The target was GTP cyclohydrolase 1, the enzyme that begins folate synthesis in bacteria, here from a candidate bacterial phylum. Its site joined a helical stretch, rich in basic side chains, to a largely hydrophobic surface of strands and a neighbouring helix.

Target sequence: MSESPGAIARLVGQLLKELGEDAFREGLERTPDRVEKALRYLTGGYRMEVADILNGALFVEEYDEMVVVKDIDVFSLCEHHLLPFFGKCHVAYMPRKKIVGLSKIPRLVEMYSRRLQVQERLTTQIATTLNEVLQPRGVAVVMEAVHLCMVMRGVEKQNSKAVTSAMLGAFRDRPETRAEFMELIKARGGLQI

Starting 63-residue minibinder: DDPYLTKSERARAKLFWLQQAIAIAKAARDEGPSPEREEVYQQLQEMQRRHIEENPDVFPDEQ

Modelled complex:
């Protein structure tokens, strides 16, 4: 692991010189530090642990209905271009023996999002981690995201969102369970229905 | 906790990324308006607004 704060800023300074710039001119003077802080933020998930997020919030309960946490913000860094993708993530599980504090699910999503990522892998990592920790009857994750590399390239056809999913256990095996989840995440305006 | 960034620095770094994404989304919307591009722009603005509201000690002048 890197233990050297400022190491990225030094590399950025070298990058500016290689681009033919004066790294000391006023407009670039603070750029190396600013870029390092930005990159350290979006790679902070590598320094987080699943156990620290989830294990203190596990409870044994006889709840056997679907738990859904929807509209979780996602903001991540695409490993192919080092440009952001962002959107919404919807997570559900069917409890068997354990439930988790609802606030911890968005924290788990954040942990995996704050890494160099591919949307498909991010979706799968969330699902498999919940499946391993909770050992539920099933897990479902759906992610809808916009990739800024495609926006910047001026893609004329509006496929503005990429959708990925991971369906495990009951969600994979039982169409009615999967359909219930899909209806719940399509609902606009809240839980009234 | 984080060996590289304080809590305040993390909040400012997130705002930086949101601002960059907003600028890109705005440029795309202005070049070729569509309901989808407007939605993307509005979604990012809402993410930024919530982030600022959640960190009043870091962004007191933006409340």
């Amino acid at each position: 692991m890197s233990e050297s704060p400022g190491a990225i800023a030094r590399l950025v300074g070298q990058l500016l010189k290689e681009l033919g710039e004066d790294a000391f001119r006023e407009g670039l003077e603070r750029t190396p530090d600013r870029v390092e802080k930005a990159l350290r933020y979006l790679t902070g998930g590598y320094r987080m642990e699943v156990a620290d997020i989830l294990n203190g919030a596990l409870f044994v309960e006889e709840y056997d209905e679907m738990v859904v946490v929807k509209d979780i913000d996602v903001f991540s860094l695409c490993e192919h271009h080092l440009l952001p993708f962002f959107g919404k993530c919807h997570v559900a599980y069917m409890p068997r023996k354990k439930i988790v504090g609802l606030s911890k699910i968005p924290r788990l999503v954040e942990m995996y999002s704050r890494r160099l990522q591919v949307q498909e892998r991010l979706t799968t990592q969330i699902a498999t981690t919940l499946n391993e920790v909770l050992q539920p009857r099933g897990v479902a994750v759906v992610m809808e995201a916009v990739h800024l590399c495609m926006v910047m390239r001026g893609v004329e056809k509006q496929n503005s969102k990429a959708v990925t999913s991971a369906m495990l256990g009951a969600f994979r095996d039982r169409p009615e369970t999967r359909a219930e989840f899909m209806e719940l995440i399509k609902a606009r305006g809240g839980l009234q229905i | 906790d984080d060996p590289y960034l304080t809590k305040s620095e993390r909040a400012r770094a997130k705002l930086f990324w949101l601002q960059q994404a907003i600028a890109i989304a705005k440029a795309a919307r202005d070049e070729g308006p569509s309901p989808e591009r407007e939605e993307v722009y509005q979604q990012l603005q809402e993410m930024q607004r919530r982030h600022i509201e959640e960190n009043p000690d870091v962004f007191p002048d933006e409340q």

The binder's opening loop and first helix lay along target Arg34 to Arg47 and reached Phe75, while its second helix crossed target Phe86 between Asp73 and Lys161. All structures here were predicted, and every effect on binding was judged by computer from the modelled interface, not measured. Each candidate added substitutions to the current lead, initially the starting design.

## Candidate 1: positions 10 and 47

R10K with M47K ranked worse than the starting design. In the first helix, binder Lys10 kept arginine's contact with target Tyr41. In the second, Lys47 gained a salt bridge to target Asp73 but lost methionine's contact with Phe75 and put positive charge near Lys88. The pose shifted, and binder Trp17 left target Phe75 too. The new ion pair may not have repaid the lost hydrophobic contact.

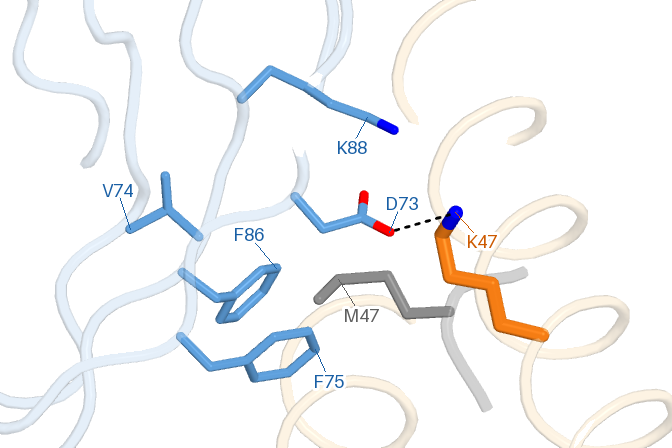
M47K near target Asp73, Phe75 and Lys88, with the old side chain gray, the new one orange and target residues blue. In every panel, a dashed line is a polar contact in that particular model; a bond that most other predictions lack is treated as absent in the text.

## Candidate 2: positions 16 and 17

F16L and W17M together were predicted to bind more weakly. Binder Phe16 had rested against target Arg34 and Ala38; leucine reached only Arg34. Trp17 had hydrogen-bonded to the target's Ala38 backbone and filled the space among Ala38, Leu42, Phe75, Leu77 and Pro84. Methionine picked up Tyr41 but lost that bond, Leu77 and Pro84. Either smaller side chain could have contributed.

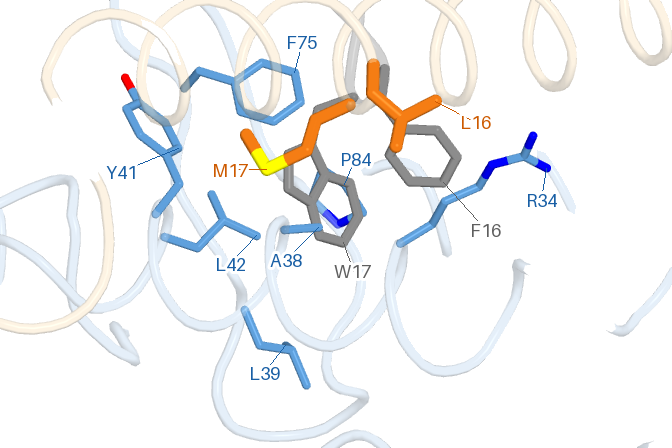
F16L and W17M beside target Arg34, Ala38, Leu42 and Phe75.

## Candidate 3: positions 37 and 44

The pair R37Y and L44A, both in the second helix, left the ranking about level. Binder Arg37 had only grazed the target, whereas tyrosine lay against target Val151 and hydrogen-bonded to the Gly154 backbone. Ala44 still touched target Phe86, as leucine had. A gain may have offset the smaller side chain, or neither mattered much.

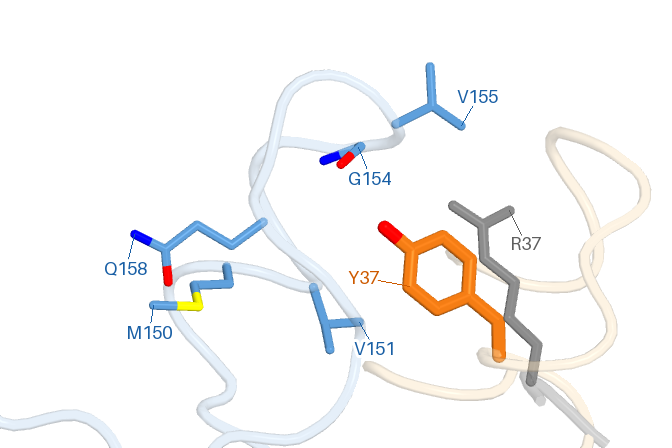
R37Y near target Val151 and Gly154.

## Candidate 4: positions 14 and 16

With K14F and F16Y, the design ranked better. Binder Lys14 had met target Tyr41, while phenylalanine reached both Tyr41 and Phe75. Tyr16 kept the earlier contacts with target Arg34 and Ala38. An uncharged ring spanning two aromatic neighbours was a plausible source of the gain, although neither substitution was tried alone. Both were carried forward in the current lead.

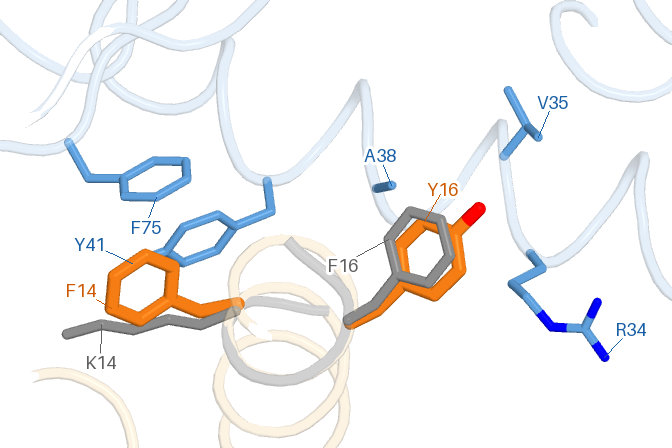
K14F and F16Y with target Arg34, Ala38, Tyr41 and Phe75.

## Candidate 5: positions 39 and 43

Combining E39Y and Q43T was predicted to be very harmful. Binder Glu39 had formed a salt bridge with target Lys161; tyrosine touched that lysine but could not balance its charge. Thr43 retained glutamine's contact with target Phe86, and binder Ala21 lost target Phe75. The missing charge pair may have mattered, as may threonine's poor fit to helices.

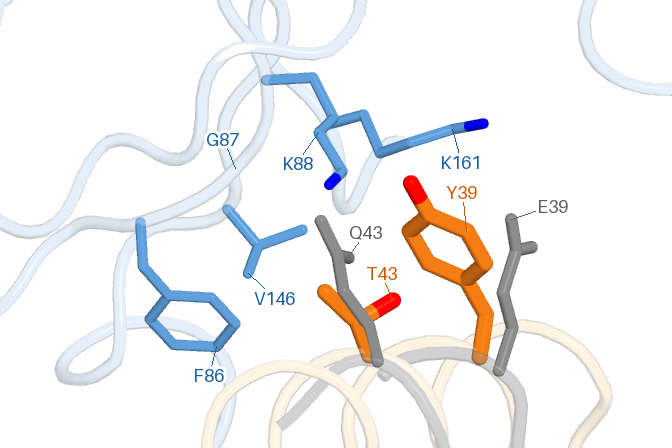
E39Y and Q43T beside target Lys161 and Phe86.

## Candidate 6: positions 4 and 13

Y4H plus A13L ranked below the current lead. In the opening loop, binder Tyr4 had hydrogen-bonded to target Glu3 and leaned on Arg40 and Arg47; histidine made no lasting contact. The larger Leu13 added target Lys37 to its contact with Tyr41. Meanwhile, binder Pro3 lost target Arg47, and Leu5 lost Lys37 and Arg40. The loop's loosened hold probably outweighed new hydrogen bonds from the second helix.

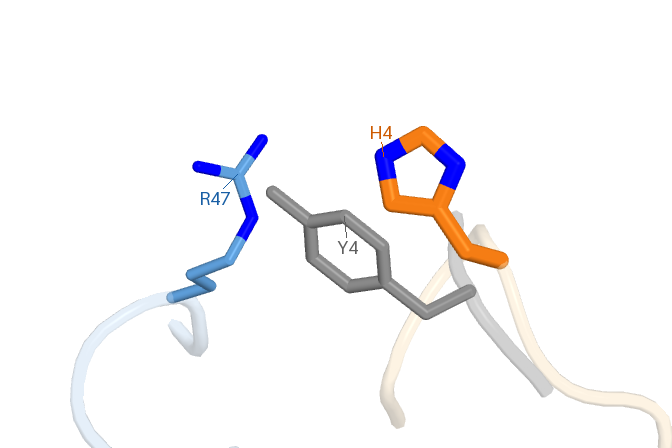
Y4H near target Arg47, with the old binder laid onto the new pose.

## Candidate 7: positions 36 and 43

Weaker binding was predicted for E36A with Q43I. Binder position 36 merely brushed the target with either side chain, and Ile43 met target Phe86 as glutamine had. Elsewhere, binder Arg37 gained target Glu156 while Ala21 lost Phe75. These contacts did not clearly explain the drop, though both setbacks involving position 43 had placed a beta-branched residue in the helix.

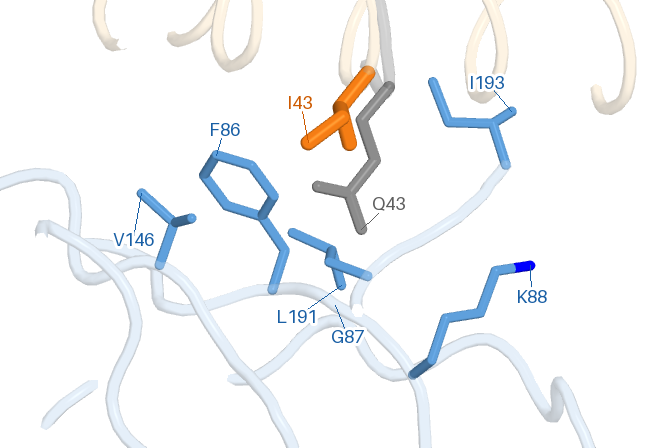
Q43I beside target Phe86, Lys88 and Val146.

## Candidate 8: positions 2 and 50

D2E and R50M together ranked worse. Binder Glu2 preserved aspartate's salt bridge to target Arg47. Met50, however, had no stable partner, whereas arginine had paired with target Asp73. Losing that bridge was the likelier cause, even though the substitution also removed a positive charge from beside target Lys88.

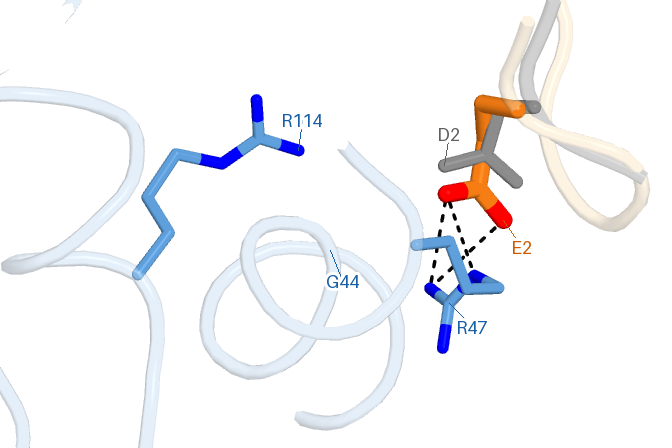
D2E near target Arg47 and Arg114.

## Candidate 9: positions 10 and 44

The candidate carrying R10I and L44M ranked far worse. In the current lead, binder Arg10 touched target Tyr41 and sat near the like-charged Arg114, while Leu44 met target Phe86. The variant could not be placed reliably on the target, so its contacts offered no explanation and neither substitution could be singled out.

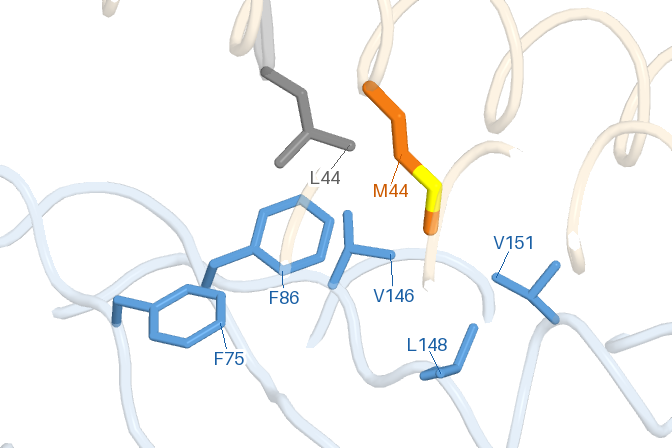
L44M with target Phe75, Phe86 and Val146.

## Candidate 10: positions 9, 31 and 39

E9N, E31K and E39F were jointly predicted to be severely harmful. Binder Glu9 and Glu39 had formed salt bridges with target Lys37 and Lys161 respectively, while Glu31 only skimmed target Val155. No trustworthy arrangement emerged for the new complex. Removing those acids and adding a lysine plausibly made the binder a poorer match for this basic site.

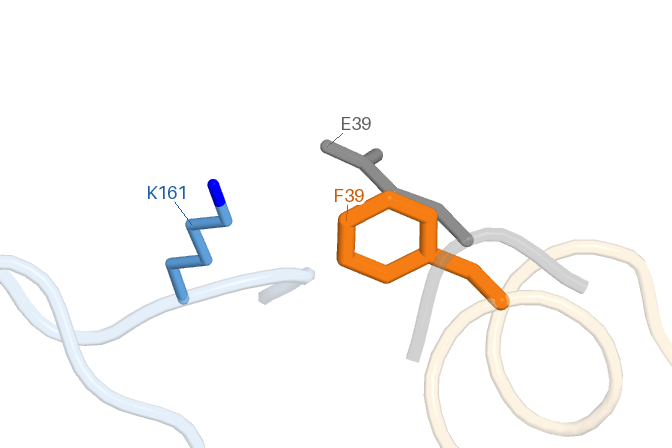
E39F beside target Lys161.

## Candidate 11: positions 17, 32 and 45

The combination of W17M, G32N and Q45R was predicted to be harmless, with no clear gain. Binder Met17 kept target Ala38, Leu42 and Phe75, giving up tryptophan's hydrogen bond and deeper reach. Asn32, between the helices, just grazed target Glu156, and position 45 stayed clear of the target. Methionine's tolerance here suggested that F16L, or the pairing, had hurt candidate 2, although the background differed.

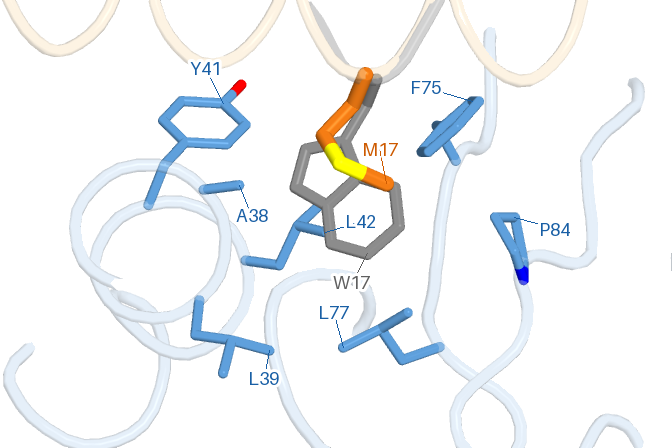
W17M among target Ala38, Leu42, Phe75, Leu77 and Pro84.

## Candidate 12: positions 9 and 14

E9F with F14N ranked much worse. Binder Glu9 had paired with target Lys37, and Phe14 had spanned target Tyr41 and Phe75. The modelled placement became too uncertain to read new contacts. Phenylalanine cannot form a salt bridge, and small, polar asparagine is a poor stand-in for a ring, so either change could have weakened the first helix's hold.

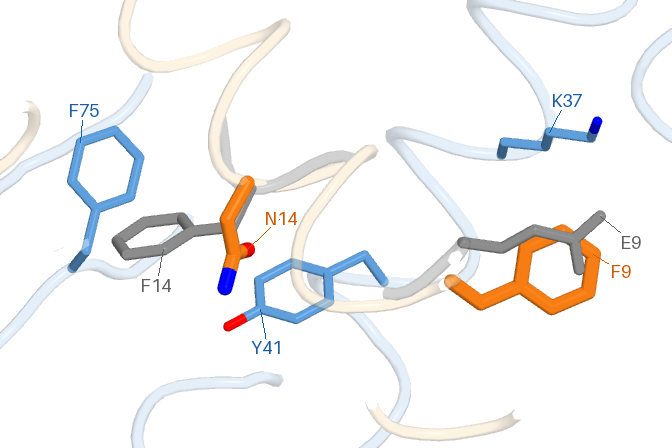
E9F and F14N near target Lys37, Tyr41 and Phe75, with the variant laid onto the earlier design's pose.

## Candidate 13: positions 10, 21 and 32

Tighter binding was predicted for R10A, A21S and G32N together. Binder Ala10 still touched target Tyr41 but no longer held a positive charge near Arg114. Ser21 only brushed target Phe75, which alanine had rested against, and Asn32 again grazed Glu156. Relief of repulsion was a reasonable guess, but charge alone could not explain position 10, since uncharged isoleucine had been part of a large setback. All three substitutions entered the current lead.

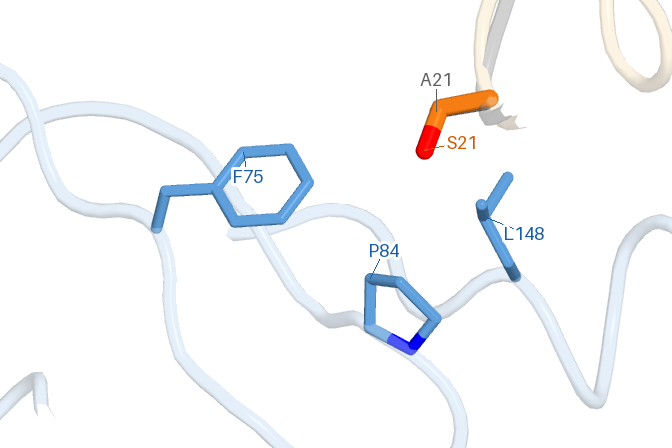
A21S beside target Phe75, Pro84 and Leu148.

## Candidate 14: positions 17 and 31

Adding W17M and E31R made little difference to the ranking. Binder Met17 again held target Ala38, Leu42 and Phe75 without the hydrogen bond, Leu77 or Pro84. Position 31, at the end of the first helix, had no steady partner with either charge. The hydrophobic contacts that methionine preserved were apparently sufficient, and the current lead was retained.

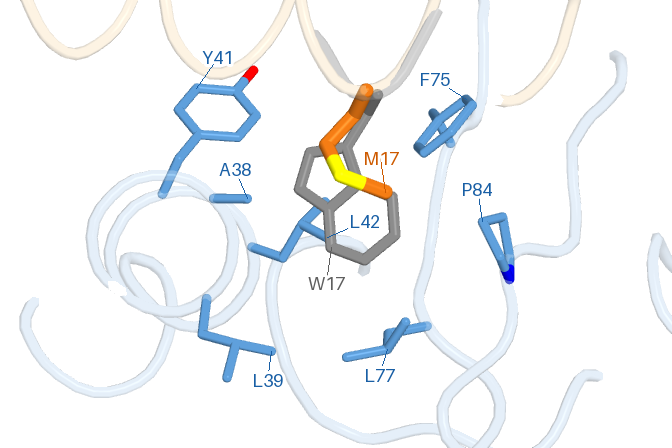
W17M with target Ala38, Leu42, Phe75 and Pro84.

## Candidate 15: positions 31, 35 and 40

E31R, P35K and V40I ranked about the same as the current lead. Binder Arg31 lightly touched target Val151 and Met152, and position 35 remained out of contact. Ile40 kept target Val146 but lost valine's contact with Phe86. The salt bridge from binder Glu39 to target Lys161 also disappeared, a caution against blaming the earlier setbacks on that bridge alone.

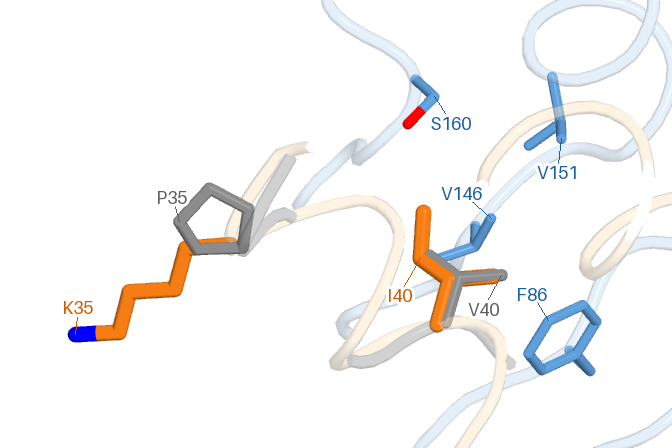
V40I and P35K near target Phe86, Val146 and Ser160.

## What the target wants from a binder

Candidate 13 was the best overall. It carried R10A, K14F, F16Y, A21S and G32N, ranked better than the start and had a confidently predicted interface.

Final sequence: DDPYLTKSEAARAFLYWLQQSIAIAKAARDENPSPEREEVYQQLQEMQRRHIEENPDVFPDEQ

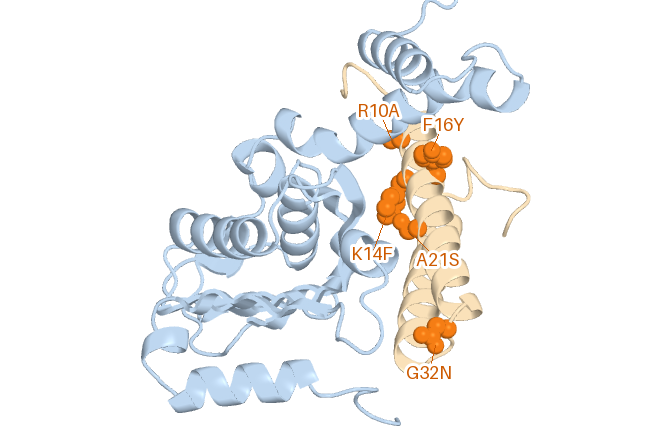
The final complex, with the target pale blue, the binder pale orange and side chains that differ from the start as orange spheres.

Because substitutions came in groups, single-position preferences remain inferences. Along the first helix, the predictions favored aromatic rings at binder position 14, across target Tyr41 and Phe75, and at 16, against Arg34 and Ala38. Position 17 suited a large hydrophobic side chain, either tryptophan or methionine, and position 10 did well with alanine. In the second helix, they favored keeping nonpolar Val40, Leu44 and Met47 around target Phe86, though isoleucine at 40 and alanine at 44 were tolerated.

Around this core, the predictions favored keeping binder Tyr4 against target Arg40 and Arg47, along with complementary charges: acids at binder positions 2, 9 and 39 for target Arg47, Lys37 and Lys161, and arginine at 50 for Asp73. They argued against trading those charges for neutral side chains, and against lysine at 47 or beta-branching at 43. Added contacts alone did not ensure a better rank, and arginine or lysine at peripheral positions 31, 35 and 45 brought no evident benefit.